# Fitting a minibinder to a RimI-like acetylase

A tyrosine on one of the target's strands offers a binder both an aromatic ring to lean against and a partner for a backbone hydrogen bond. Around it lie hydrophobic side chains, a helix rich in acids and glutamines, and several loops. This surface belongs to a ribosomal protein S18 acetylase RimI-like enzyme from Cytophagales.

Target sequence: MTIRPYQASDYSGCIRAFEGNHPEFFADHEKIEFQQLLDDLSQGKDEDSLYYYVVEIENQIAACAGFYFPDNEPNTAGLVWGMVARQFHRKGIGKQLLTFRLNKIRELRPGASVILDTTQLSFPFFEKLGFRVTQVTPDFYAPGLDRYDMVLAPSVISIK

The starting design is a minibinder of 94 residues: MFFNYTERQIRRIRREIEEFFRFMERFPDDPPFIAFMIRNRFRYLFRLVREGRATEEDMERLERDVRDLLLSYPDPMERMMRRVRWFLRFLRRL

Modelled complex:
């Protein structure tokens, strides 16, 4: 198991991971948004403000996830586009990749609060790791797929 | 093929981009990452403008990419896209 930066050659593996989690965890329009993220990474447009990682197991993309630093918010980082390929679910990979991202954020921006938006299906996972819900917007991503905005304060010690 | 601008025009373009970013802040319910991606599209186009390498295709691509990012946010989408199209028209006429 290897956690490493995304490379352009990982595109199809990441798309397969998305497809294995759609429509349960992602709305239809989110595929286009994810493709734009991967395109930005391949072109190097955001190299100091957008970070994306893959988990590789036996030459397969098992998971991918990232974070970014919003402009004009030096004390904020955001988690984005975390997913585990369907066949690798329930093996603790999501928690390992989240812990890895939180550690990188702390290394790069020690005082940053960490924000995210997720669904009603995933928010309990983040709550167990110290995130708190700040807003719920029903049916935001799709009918039946609610938006949960969450935050982790900078003084919370990274899990594990 | 390439749009070329004077230094005075480049400063004016920067101000218009900054005005657009302030306009975006009026829609706080938008997902923060979507706003981040939109800002990065404008920054990339501005880099091409400064380097004298901006093309009509780059402007069309910015418009398409922003529209696609906003497809699921109906009221901000229409207002946002009017401002994007105004900005691109401004670049074409400058």
């Amino acid at each position: 198991m290897t956690i490493r930066p995304y490379q352009a050659s990982d595109y199809s593996g990441c798309i397969r991971a998305f497809e294995g989690n759609h429509p349960e965890f992602f709305a239809d329009h989110e595929k286009i948004e994810f493709q734009q993220l991967l395109d930005d990474l391949s072109q190097g447009k955001d190299e100091d403000s957008l970070y994306y990682y893959v988990v590789e197991i036996e030459n397969q993309i098992a998971a991918c996830a990232g974070f970014y630093f919003p402009d004009n918010e030096p004390n904020t980082a955001g988690l984005v586009w975390g997913m585990v390929a369907r066949q690798f679910h329930r093996k603790g990979i999501g928690k390992q990749l989240l812990t890895f991202r939180l550690n990188k954020i702390r290394e790069l921006r020690p005082g940053a609060s960490v924000i995210l938006d997720t669904t009603q299906l995933s928010f309990p996972f983040f709550e167990k790791l110290g995130f708190r819900v700040t807003q719920v917007t029903p049916d935001f991503y799709a009918p039946g797929l609610d938006r949960y905005d969450m935050v982790l304060a900078p003084s919370v010690i990274s899990i594990k | 093929m390439f749009f070329n601008y004077t230094e005075r025009q480049i400063r004016r373009i920067r101000r218009e981009i900054e005005e657009f970013f302030r306009f975006m802040e009026r829609f706080p319910d938008d997902p923060p990452f979507i706003a981040f991606m939109i800002r990065n599209r404008f920054r990339y186009l501005f880099r091409l403008v400064r380097e004298g390498r901006a093309t009509e295709e780059d402007m069309e691509r910015l418009e398409r990419d922003v529209r696609d990012l906003l497809l699921s946010y109906p009221d901000p989408m229409e207002r946002m896209m009017r401002r994007v199209r105004w900005f691109l028209r401004f670049l074409r006429r400058l």

All the structures and binding outcomes described here come from computation, and none has been measured. Each mutant is made from the best design so far, called the template, and compared with it.

## The loop after helix 3

The binder meets the target with its second and third helices and the adjoining loops. Ser72Gly removes a side chain from the loop after helix 3, where the serine rests against the target's His29 and hydrogen-bonds to it. The result is a predicted gain. Gly72 only grazes His29, so the benefit may come from glycine's freedom to adopt backbone angles that are awkward for other residues. This mutant becomes the template.

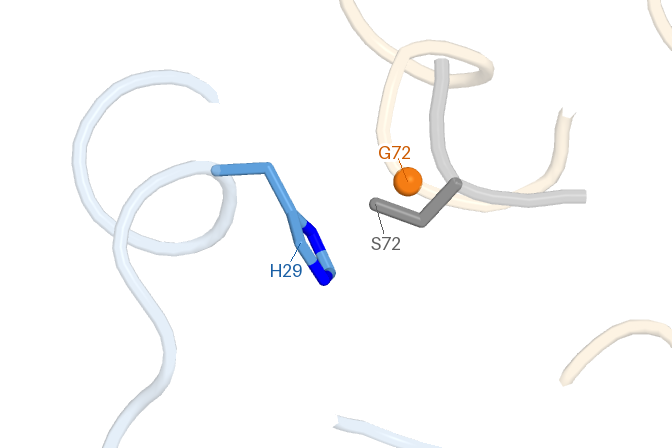
Ser72Gly beside target His29, with the old side chain in gray, the new residue in orange and the target's residues in blue. Each close-up shows one of several predicted models, with close polar atoms joined by dashes; the discussion ignores those that don't recur across predictions.

## The aromatic face of helix 2

Phe36Asn puts a small amide in place of a helix 2 ring that lies against the target's Ser49, Leu50 and Tyr68, the strand tyrosine introduced above. The mutant ranks far lower, and no reliable bound arrangement emerges. Asparagine is probably too short and polar to cover the leucine and tyrosine as the ring does.

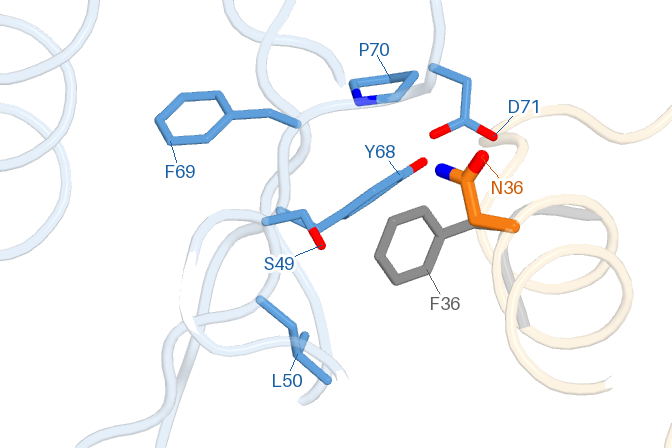
Phe36Asn among target Ser49, Leu50, Tyr68, Phe69, Pro70 and Asp71.

One turn earlier, Phe33Met changes a residue that nestles among the target's Leu37, Leu50, Tyr68, Val80 and Trp81 while its backbone hydrogen-bonds to Tyr68. This substitution is expected to reduce affinity. Methionine keeps the backbone bond and the packing against Tyr68 and Val80, but lets go of Leu37, Leu50 and Trp81. Elsewhere, binder Arg41 gains packing against target Gln36. A slender, flexible chain seems to fill this pocket less completely than a broad ring, and Phe33 stays.

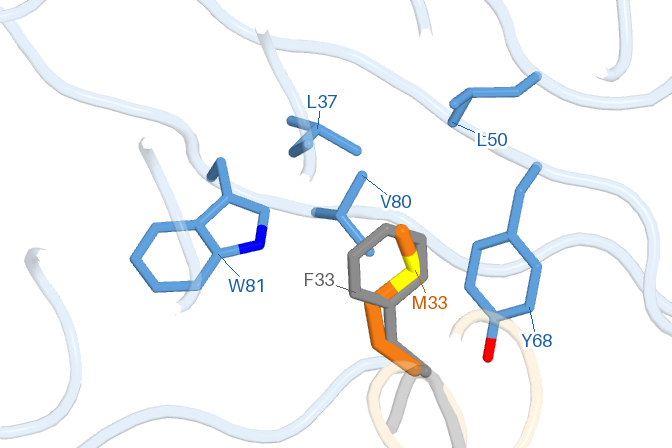
Phe33Met with target Leu37, Leu50, Tyr68, Val80 and Trp81.

## The flanks of the site

Back in the loop after helix 3, Tyr73Ala trims a side chain that touches the target's His29 and Phe140 and hydrogen-bonds to its Glu33. A large predicted loss follows, leaving the binder's placement uncertain. Tyrosine supplies a ring for its aromatic neighbours and a hydroxyl for the acid, and alanine's methyl group presumably replaces neither.

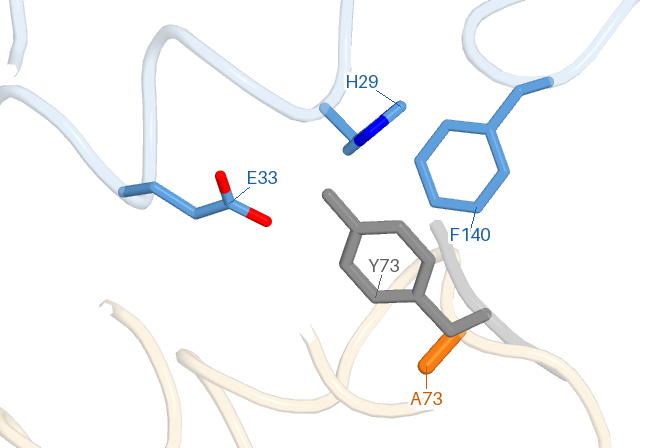
Tyr73Ala near target His29, Glu33 and Phe140.

Arg47Glu reverses a charge farther along helix 2, at a position with no consistent contact with the target. It is predicted to be severely damaging, and the complex cannot be modelled with confidence. Direct contacts do not explain this. The added negative charge might be unwelcome near a largely acidic surface, or it might disturb interactions within the binder.

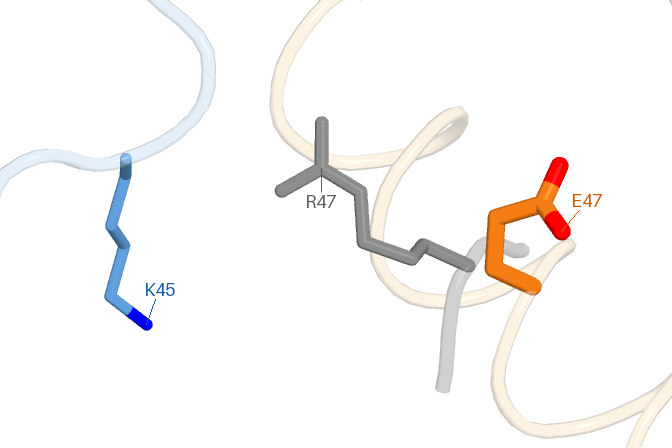
Arg47Glu shown with target Lys45.

## Along the target's helix

Arg41Lys + Asp65Glu preserves both charges while changing the shapes that carry them. On binder helix 2, Arg41 hydrogen-bonds to target Gln36 and forms a salt bridge with target Asp40. On helix 3, Asp65 sits against the same glutamine and shares a backbone hydrogen bond with it. The pair ranks far below the template, with no dependable structure of the complex. Geometry may matter here as well as charge, though the effects of the two substitutions cannot be separated.

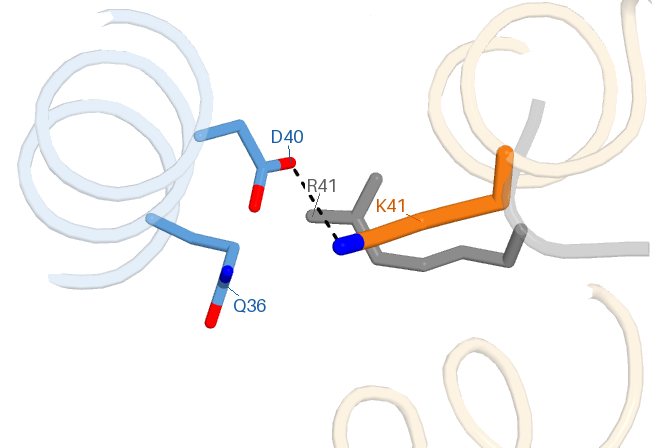
Arg41Lys beside target Gln36 and Asp40.

Leu69Glu introduces an acid on helix 3, where leucine leans on the target's Glu33 and Gln36. Affinity is expected to fall sharply, and the mutant has no well-defined position on the target. A likely reason is that leucine covers the nonpolar stems of those side chains, whereas glutamate brings its own negative charge close to that of Glu33.

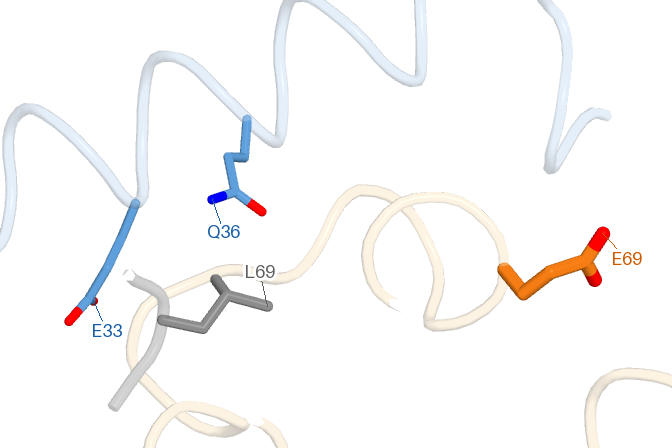
Leu69Glu with target Glu33 and Gln36.

## Where helix 2 meets the strands

Pro32Met replaces the proline at the start of helix 2, which touches Ile115 on a target strand. The predicted loss is large, and the new contacts cannot be read with any certainty. Hydrophobic character alone appears insufficient. Proline is compact, restricts the backbone and often suits a helix's first turn, so it may help position the neighbouring Phe33.

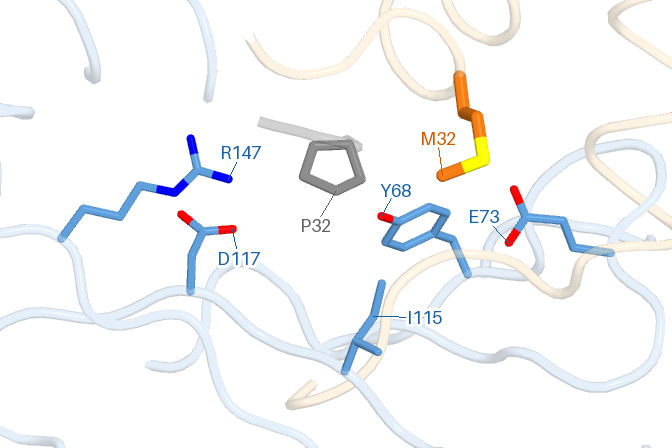
Pro32Met among target Tyr68, Glu73, Ile115, Asp117 and Arg147.

Phe33Leu puts a branched aliphatic side chain in place of the ring that contacts target Leu37, Leu50, Tyr68, Val80 and Trp81. This mutant ranks much lower, a steeper drop than with methionine, and yields no trustworthy binding geometry. Both replacements lack the flat aromatic surface, but methionine's reach and flexibility may let it preserve some packing that leucine cannot.

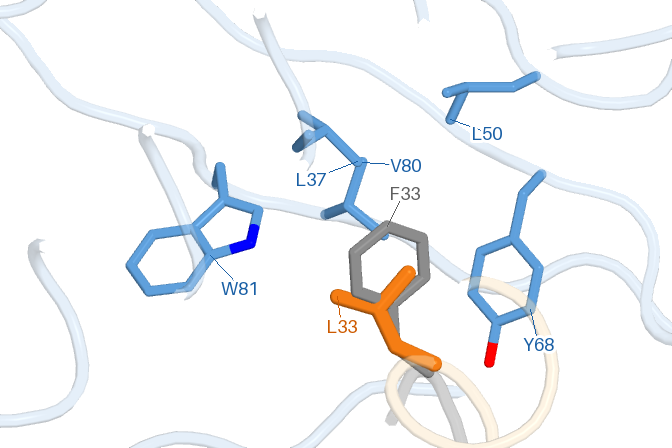
Phe33Leu with target Leu37, Leu50, Tyr68, Val80 and Trp81.

Pro32Asp exchanges the proline that touches target Ile115 for a short, charged residue. It is predicted to be highly damaging, and the bound arrangement is again unresolved. Repulsion from the nearby target Asp117 could contribute. Since uncharged methionine also fares badly, however, the simpler inference is that proline's own shape and rigidity matter.

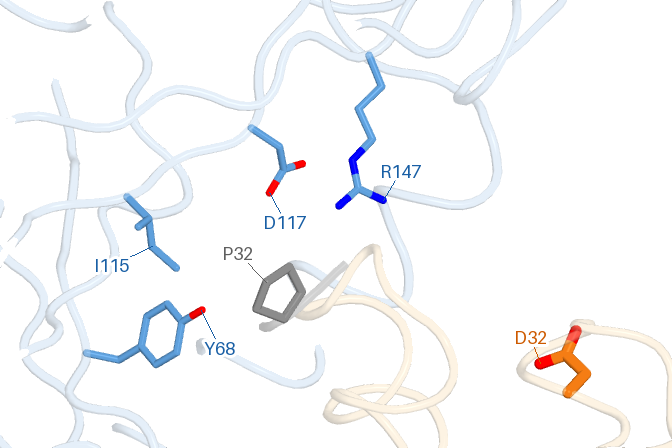
Pro32Asp near target Tyr68, Ile115, Asp117 and Arg147.

## The polar side chains of helices 2 and 3

Arg41His + Arg61Met replaces an arginine on each helix. Binder Arg41 bonds to the target's Gln36 and Asp40, while Arg61, on helix 3, has no lasting partner across the interface. Together the substitutions are expected to reduce affinity greatly, and no convincing complex is obtained. Histidine is shorter than arginine and mostly neutral, so it probably cannot keep the salt bridge. Both mutants that alter Arg41 fare poorly, but each carries a second substitution that could share the blame.

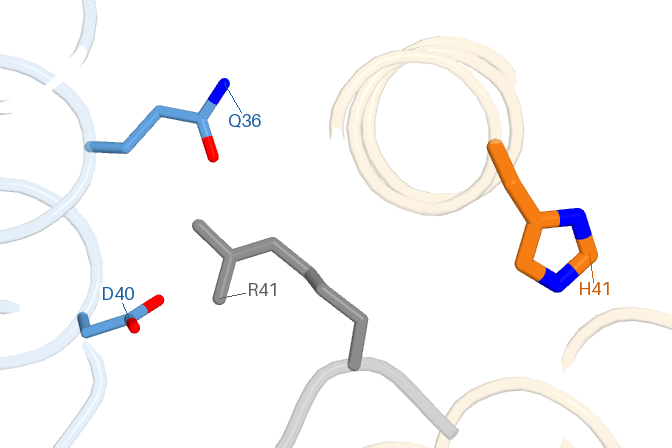
Arg41His beside target Gln36 and Asp40.

Asn40Arg + Arg43Lys alters the middle of helix 2. Binder Asn40 touches and hydrogen-bonds to target Asp46, and binder Arg43 makes a salt bridge with target Asp71. The combination is predicted to be advantageous.

The new Arg40 leaves Asp46 to form a salt bridge with the target's Asp40, hydrogen-bond to its Ser49 and lie against its Leu50. Lys43 maintains the bridge to Asp71, while binder Leu69 loses its packing against target Glu33. An extra positive charge on a long side chain plausibly suits this acidic patch, although neither substitution is tested alone. Both join Gly72 in the template.

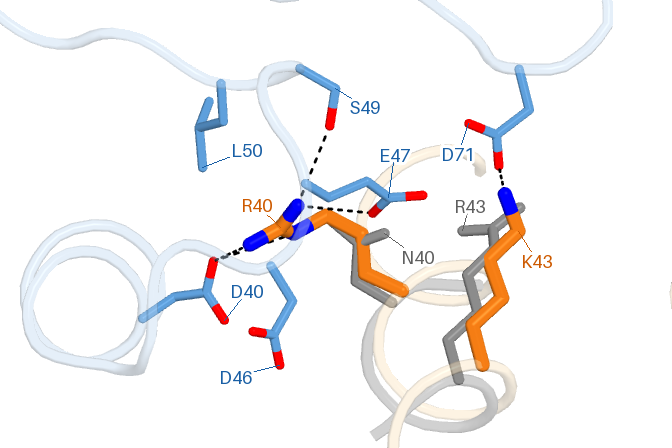
Asn40Arg + Arg43Lys with target Asp40, Asp46, Glu47, Ser49, Leu50 and Asp71.

In Arg47Asp + Asp65His, the helix 2 arginine being replaced has no steady hold on the target, while the helix 3 aspartate meets target Gln36 through packing and a backbone hydrogen bond. The outcome is a large predicted loss, with the binding mode left in doubt. This echoes Arg47Glu and fits the idea that an acid is unwelcome at position 47, but a bulkier ring beside Gln36 could also be responsible.

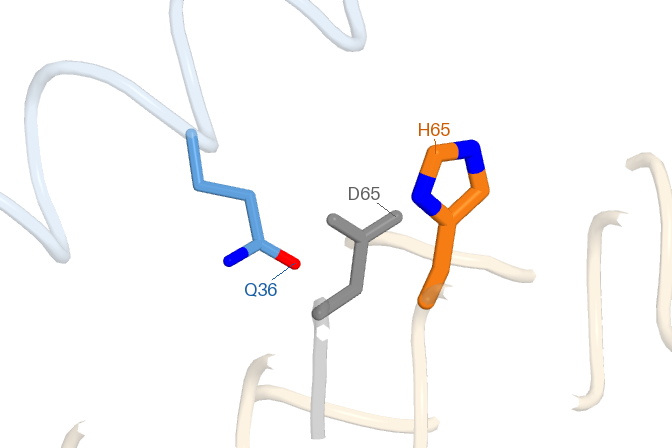
Asp65His next to target Gln36.

## The loop before helix 2

Asp30Leu swaps an acid for a hydrophobic residue at a binder loop position that only brushes the target's Arg147. It is expected to enhance affinity. Leucine makes similarly faint contact with Arg147, so the local contacts offer little explanation. Elsewhere, binder Tyr73 gains packing against target Glu33. Removing a negative charge may help against this acidic target, or the loop may settle a little differently. Leu30 is carried into the template.

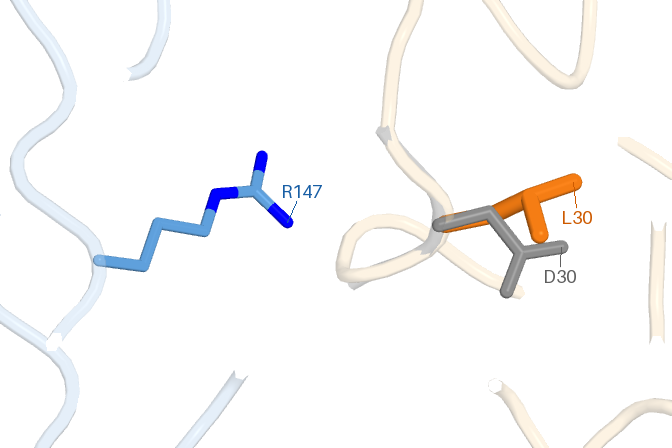
Asp30Leu beside target Arg147.

## Helix against helix

Met37Tyr places an aromatic ring on helix 2, where methionine rests against Gln36 of the target's helix. The substitution is predicted to be tolerated, ranking about level with the template. Tyrosine keeps the Gln36 contact, reaches target Leu37 and hydrogen-bonds to target Asp40. Meanwhile, binder Phe33 loses its packing against Leu37, and binder Tyr73 its packing against target Glu33. These changes may simply cancel, and the template keeps Met37.

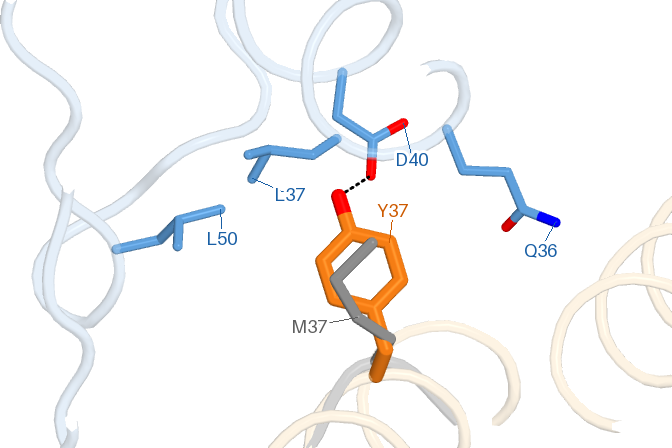
Met37Tyr with target Gln36, Leu37, Asp40 and Leu50.

## The interface as a whole

The best design carries Asp30Leu + Asn40Arg + Arg43Lys + Ser72Gly. It ranks far higher than the starting design, and its interface is predicted with confidence.

Final sequence: MFFNYTERQIRRIRREIEEFFRFMERFPDLPPFIAFMIRRRFKYLFRLVREGRATEEDMERLERDVRDLLLGYPDPMERMMRRVRWFLRFLRRL

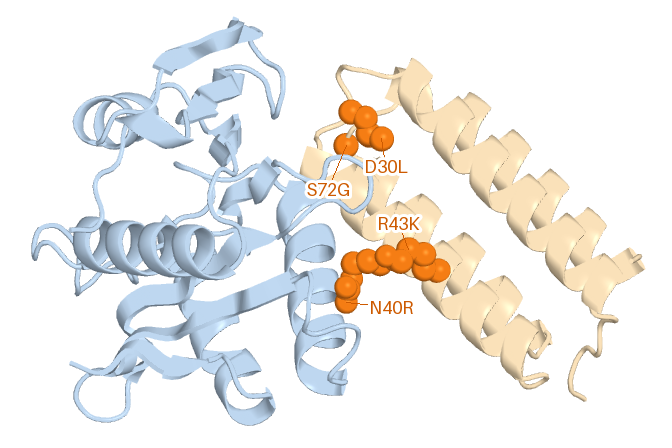
The final complex, with the target in pale blue, the binder in pale orange and the side chains that differ from the start as orange spheres.

The predictions favor a binder built around aromatic packing. Phenylalanine at position 33 fills the pocket formed by target Leu37, Tyr68, Val80 and Trp81, and another at 36 covers target Leu50 and Tyr68. Proline is preferred at 32, against target Ile115. Leucine at 69 lies along the target's helix, and tyrosine at 73 links the target's Glu33 and Phe140.

Around this core, the predictions favor positive side chains on helix 2: arginines at 40 and 41 for target Asp40, and lysine or arginine at 43 for target Asp71. Aspartate at 65 is worth keeping beside target Gln36, though the evidence for all these positions comes from paired substitutions. In the binder's loops, glycine at 72 and leucine at 30 are preferred despite making little contact, and on helix 2 position 37 accepts either methionine or tyrosine.

The changes predicted to be damaging include removing the rings at 33, 36 or 73, replacing Pro32, and placing an acid at 47 or 69. Position 47 also cautions against assuming that a residue is free to change just because it makes no steady contact with the target.